# Minibinder variants against a Bacillales response regulator

The target was a response regulator transcription factor from Bacillales.

Target sequence: MNILIIEKDVLSRDLLKNSFLSEGWRVLTSSDGLEALQKIQKIKVDLVLLDPMISKLPSDTVCKEIRKITNVPLLIMSSRSREEDIIHALNIGADDYLIKPIRINEVLARIKALIRRIERFTKKSQKVICFNQKSLVINFETQEVQVEGKSVQLTSTEFKILHAFAQKPGKVFSRQDLSYIVQGYRFIGDGRTMDAHIKNLRKKLEKNPRTPKYIVTKTGAGYKFNCLVDQAPIIESSGLLAESS

Starting minibinder: SNDDDDLEREANGGGDFSNWTPEEKARWAAMLKSLIPFFTKRLAKGESKDPKEDRETLAETIWLYPKVRQ

All structures and binding effects here were model predictions, and experiments might show something different.

## Contacts from the binder's three helices

The first mutant combined A11Y, M31N and T57D, and was predicted to bind far more poorly than its parent, the starting design. Binder Ala11 had nestled against target Leu28, Lys39 and Ile43, Met31 against target Leu37, Glu65 and Ile69, and Thr57 against target Lys56. The mutant could not be placed reliably. Tyrosine may have been too large for alanine's space, but any of the edits could have been responsible.

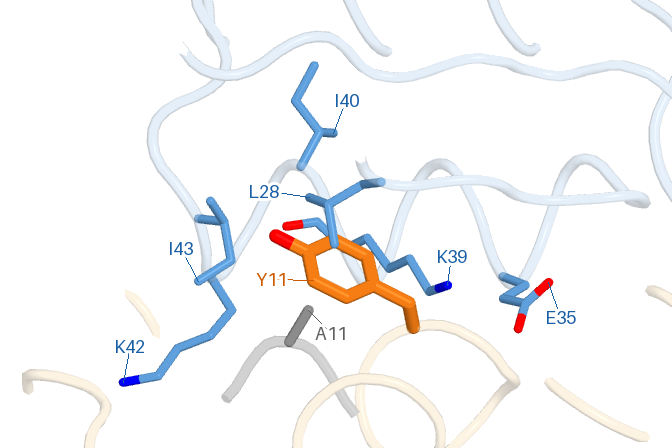
A11Y overlaid on the parent's pose near target Leu28, Lys39 and Ile43, with the old side chain gray, the new one orange and target residues blue. Only one of the repeated predictions is pictured each time, with dashes for its possible hydrogen bonds; a bond that most other predictions lack is treated as absent in the text.

E53A, in helix 3, was predicted to diminish binding sharply. Binder Glu53 had lain along target Ser55 and Lys56 and hydrogen-bonded to the Lys56 backbone. Alanine's side chain has neither the reach nor the polar atoms for this, which may explain why no dependable complex emerged.

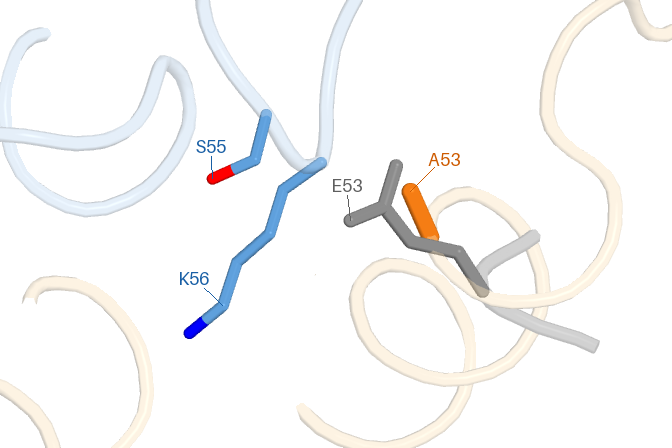
E53A overlaid on the parent's pose beside target Ser55 and Lys56.

M31T, in helix 2, gave a better predicted binder, which became the parent. Where methionine had touched target Leu37, Glu65 and Ile69, threonine kept the Glu65 contact and hydrogen-bonded to target Gln41. Binder Ser34 also gained a hydrogen bond to target Glu65. A short side chain with a hydroxyl apparently suited this partly polar surface better than a long, flexible, nonpolar one.

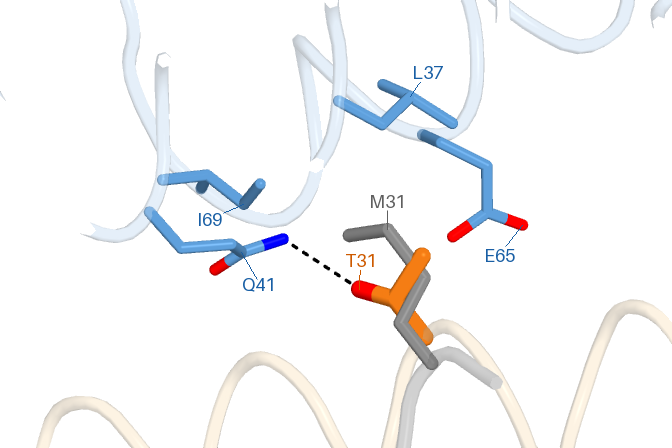
M31T among target Leu37, Gln41, Glu65 and Ile69.

In helix 1, E10I was predicted to be very harmful. Binder Glu10 had rested against target Ile43, and the mutant had no trustworthy placement. Isoleucine would ordinarily be a reasonable neighbor for another isoleucine, so this contact did not explain the result.

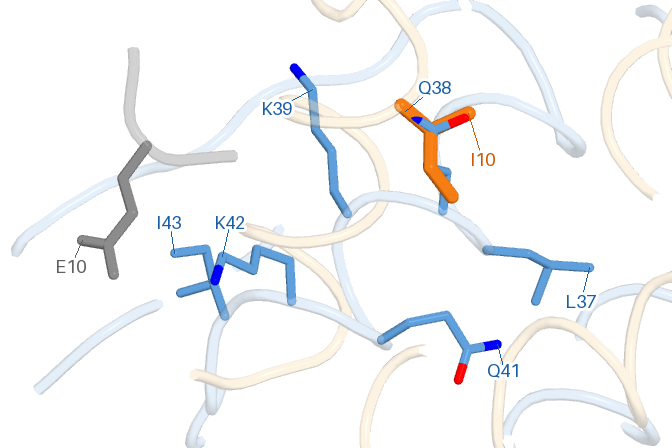
E10I overlaid on the parent's pose, with target Lys39, Lys42 and Ile43.

## Helix 2 and the target's helical face

The mutant carrying E8L, T31N and L35Y was a much poorer predicted binder. Binder Glu8 had touched target Leu28, hydrogen-bonded to the backbone of target Thr29 and formed a salt bridge with target Lys39. Leucine could supply neither polar interaction. The other edits altered binder Thr31, the partner of target Gln41, and enlarged binder Leu35, which had met target Leu57 and Glu65. No reliable complex was obtained, and the three effects could not be separated.

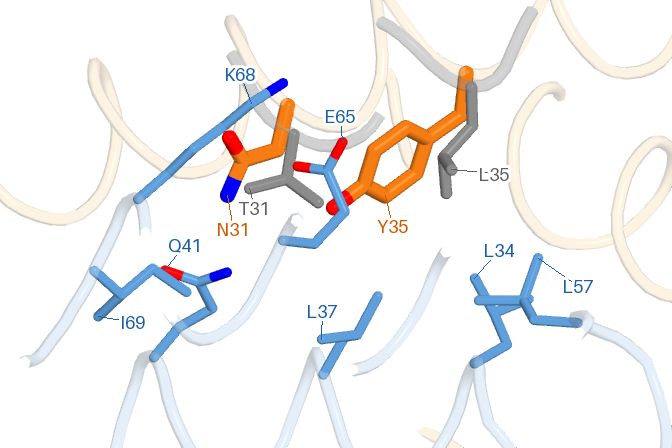
L35Y and T31N overlaid on the parent's pose near target Gln41, Leu57 and Glu65.

Together, E10Y, R27Y and W28L were predicted to diminish binding greatly. In the parent, Trp28 had spread across target Leu34, Leu37, Gln38 and Gln41. Binder Arg27 had hydrogen-bonded to both the backbone and side chain of target Gln41 and touched target Ile69. The mutant's position on the target was uncertain. Losing the broad ring or arginine's hydrogen bonds could have mattered, as could putting tyrosine beside target Ile43.

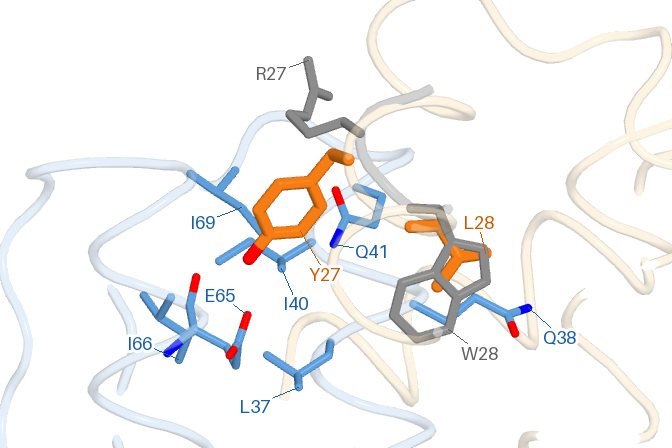
W28L and R27Y overlaid on the parent's pose by target Leu37, Gln38, Gln41 and Ile69.

E8T, W28Y and F38W were predicted to be harmful as a set. Binder Thr8 only grazed target Lys39, without glutamate's salt bridge or hydrogen bond, and binder Asp3 and Asp4 lost their hydrogen bonds to target Arg26 and Val27. Binder Tyr28 retained target Gln38 and Gln41 but no longer reached Leu34 or Leu37, although binder Thr31 picked up the latter. Binder Trp38 met target Pro58 and Thr61 just as phenylalanine had, so the two smaller side chains seemed the likelier causes.

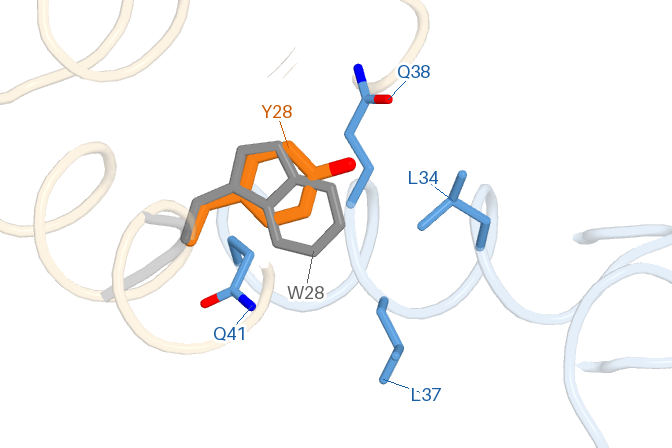
W28Y facing target Leu34, Leu37, Gln38 and Gln41.

S34A made a poorer predicted binder. Binder Ser34 had hydrogen-bonded to target Glu65, whereas alanine made no lasting contact. Because this edit removed only a hydroxyl, it suggested fairly directly that the bond was useful in this parent.

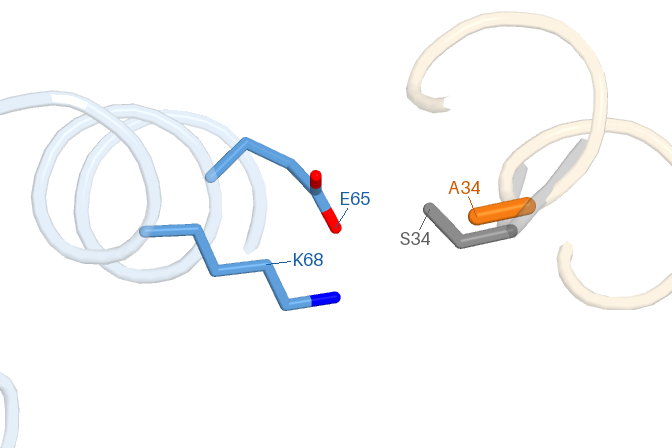
S34A near target Glu65 and Lys68.

## Helix 1, the following loop and the target's strand

A large drop in binding was predicted for L7H, F17D and L64K together. Binder Leu7 had sat among target Arg26, Leu28 and Ile43, and Phe17, in the binder's loop, had leaned on target Gln38. Neither replacement held a contact, and binder Asp3, Asp4 and Glu8 all lost hydrogen bonds to the target's strand. Binder Lys64, like the leucine before it, merely brushed target Leu34 and Gln38. Replacing nonpolar contacts with polar groups had plausibly loosened helix 1.

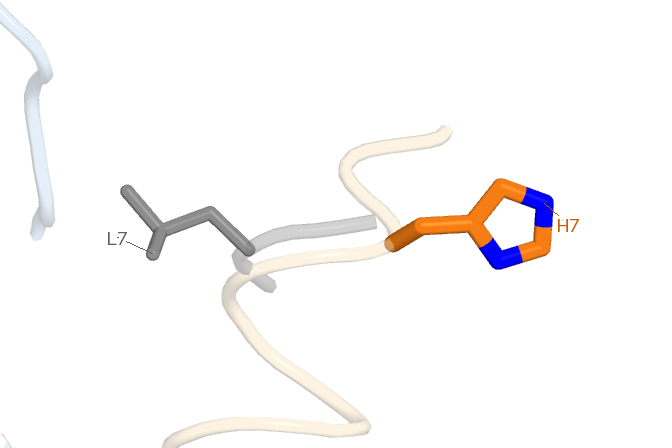
L7H with the parent overlaid on the mutant's pose and no target residue near enough to draw.

With L7F, F39Y and T57G, predicted binding was essentially unchanged, and the parent was retained. Binder Phe7 kept leucine's partners and added target Asn2 and Val27. Binder Tyr39 stayed on target Leu57 and hydrogen-bonded to the backbone of target Lys56, a residue that Gly57 now scarcely reached.

Elsewhere, binder Gly14 and Trp28 gained hydrogen bonds to target Gln38, while binder Asp4 and Thr31 lost theirs to target Val27 and Gln41, and Trp28 left target Leu34. The gains and losses may have cancelled.

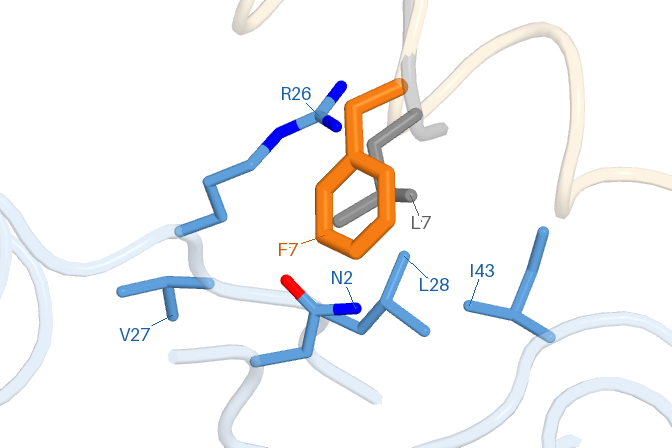
L7F among target Asn2, Arg26, Val27, Leu28 and Ile43.

D4S, D6E and F17Y were predicted to boost binding, and all three joined M31T in the new parent. Binder Ser4 kept the hydrogen bond to the backbone of target Val27 but gave up aspartate's contact with target Leu21. Binder position 6 had no steady partner before or after. Binder Tyr17 hydrogen-bonded to target Gln38, which phenylalanine had only touched, while the backbone of binder Asp3 lost its bond to target Arg26. Tyrosine's hydroxyl offered a plausible explanation, but no mutant isolated it.

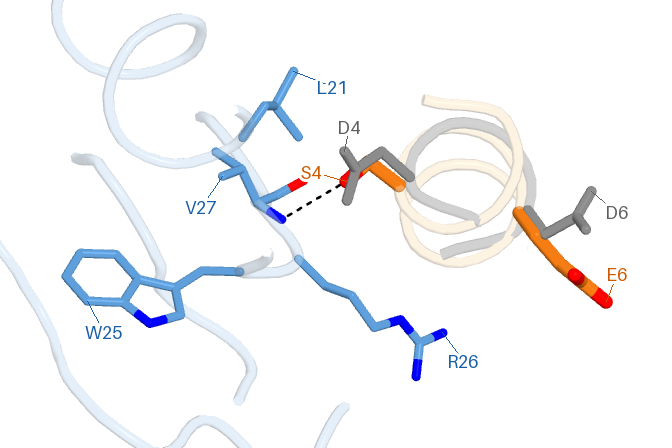
D4S and D6E with target Leu21, Trp25, Arg26 and Val27.

On this parent, E10I was predicted to be harmless but brought no clear gain, and it was not kept. Binder Ile10 maintained the contact with target Ile43 and added target Lys42 and Tyr185. Binder Leu7, Tyr17 and Thr21 gained packing against target Tyr185, Gln38 and Arg186, respectively, while Ser34 lost its bond to target Glu65. The same edit had fared very badly earlier, so its effect seemed to depend on the surrounding sequence.

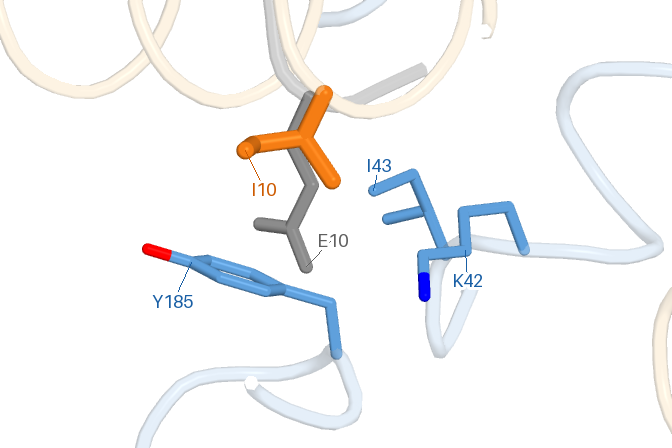
E10I near target Lys42, Ile43 and Tyr185, with the parent overlaid on the mutant's pose.

## Around target Gln41, Lys42 and Ile43

Combining W28L, T31D and T61F produced a far poorer predicted binder, with no convincing placement. Leucine probably could not cover the stretch from target Leu34 to Gln41 that binder Trp28 had spanned. Aspartate replaced the threonine bonded to target Gln41 and would have brought a negative charge near target Glu65. Binder Thr61 had only skimmed target Leu34, and phenylalanine added bulk there. Both mutants containing W28L fared badly, though neither tested it alone.

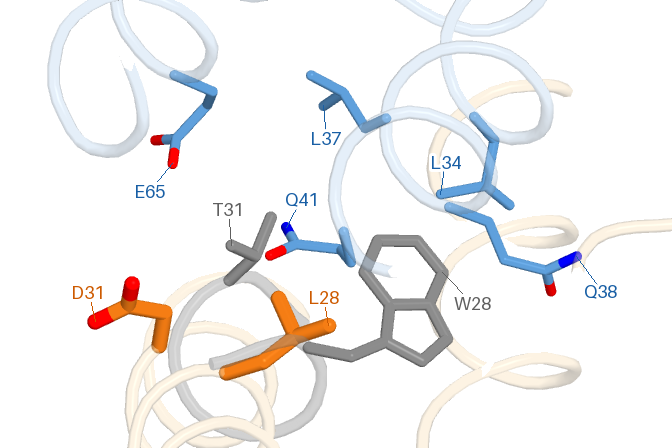
W28L and T31D overlaid on the parent's pose against target Leu34, Leu37, Gln38, Gln41 and Glu65.

E10Q, E24Q and I62K left predicted binding about where it was and were not carried forward. Binder Gln24 gave up glutamate's salt bridge with target Lys42 but still lay against that residue and hydrogen-bonded to its backbone, perhaps compensating. Binder Gln10 made only glancing contact with target Lys42 and Ile43, and binder position 62 had no consistent partner in either form. The salt bridge thus appeared replaceable.

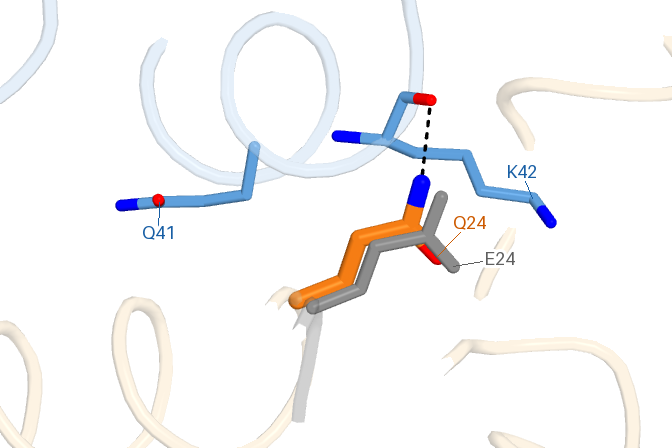
E24Q beside target Gln41 and Lys42.

The mutant with L7E, E10Y and E24Q was predicted to have diminished binding. Binder Gln24 again bonded to the backbone of target Lys42, but neither Glu7 nor Tyr10 held on to the target. Binder Asp3 left target Arg26, and binder Glu8 lost target Leu28 and its bond to Thr29. Since E24Q had been tolerated in the preceding mutant, the helix 1 edits were the stronger suspects.

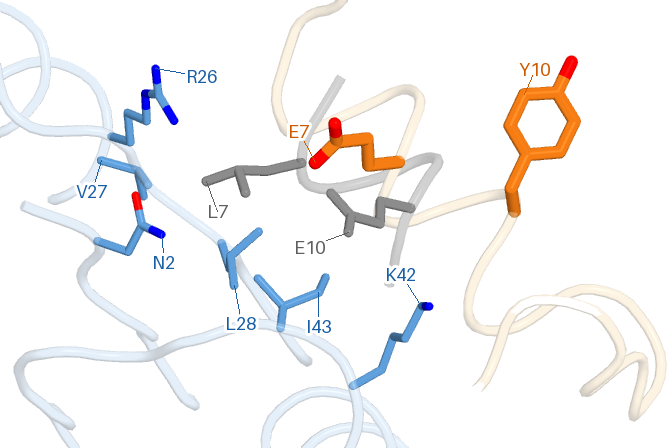
L7E and E10Y near target Arg26, Leu28, Lys42 and Ile43.

L7E alone was predicted to be harmful. Leucine's contacts with target Arg26, Leu28 and Ile43 disappeared, as did those from binder Asp3 to target Arg26, binder Ser4 to target Val27 and binder Glu8 to target Leu28. Glutamate formed no salt bridge with the nearby arginine. The site seemed instead to need a nonpolar surface, which may also have steadied neighboring residues against the strand.

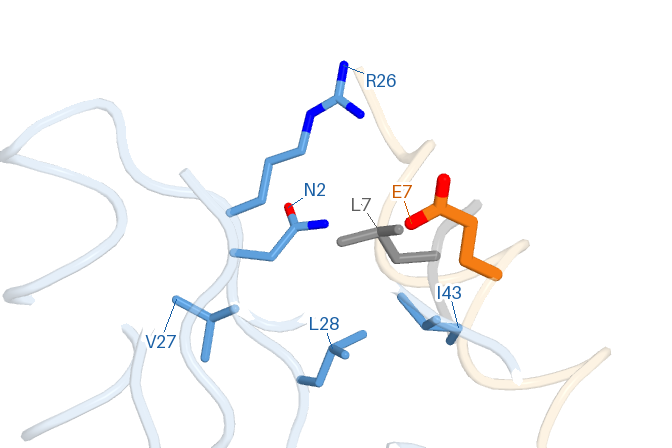
L7E with target Asn2, Arg26, Val27, Leu28 and Ile43.

## The interface as a whole

The best design carried D4S, D6E, F17Y and M31T. It was a far better predicted binder than the start, and its interface was modelled with confidence.

Its sequence: SNDSDELEREANGGGDYSNWTPEEKARWAATLKSLIPFFTKRLAKGESKDPKEDRETLAETIWLYPKVRQ

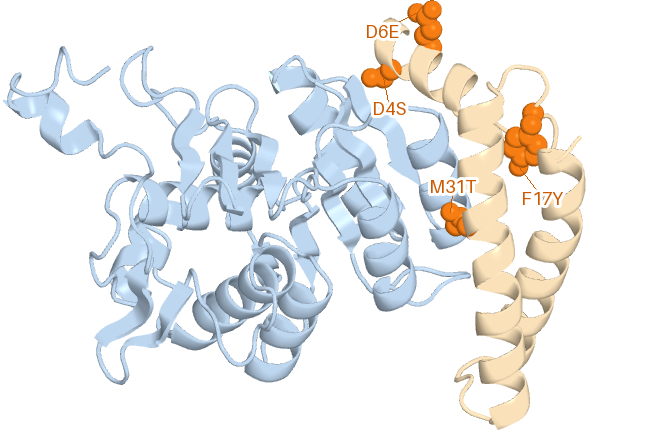
The whole final complex, with the target pale blue, the binder pale orange and side chains that differ from the start as orange spheres.

Along the target's strand, the predictions favored a sizeable nonpolar residue at binder position 7: leucine, with phenylalanine tolerated in one combination. Beside it, Ser4 and Glu8 hydrogen-bonded to the target's backbone, and Glu8 paired with target Lys39.

On the helical face, they favored the broad ring of binder Trp28 surrounded by hydroxyl groups: Thr31 for target Gln41, Ser34 for target Glu65 and possibly Tyr17 for target Gln38. Single edits supported Thr31 and Ser34, as well as binder Glu53 against the target loop at Ser55 and Lys56. Binder position 24 accepted glutamate or glutamine, while tolerance at position 10 varied with the parent.

The predictions argued most directly against glutamate at binder position 7 and alanine at 34 or 53. With less certainty, because these edits came in groups, they also disfavored replacing Glu8, adding bulk at 11, shrinking Trp28, and placing asparagine or aspartate at 31.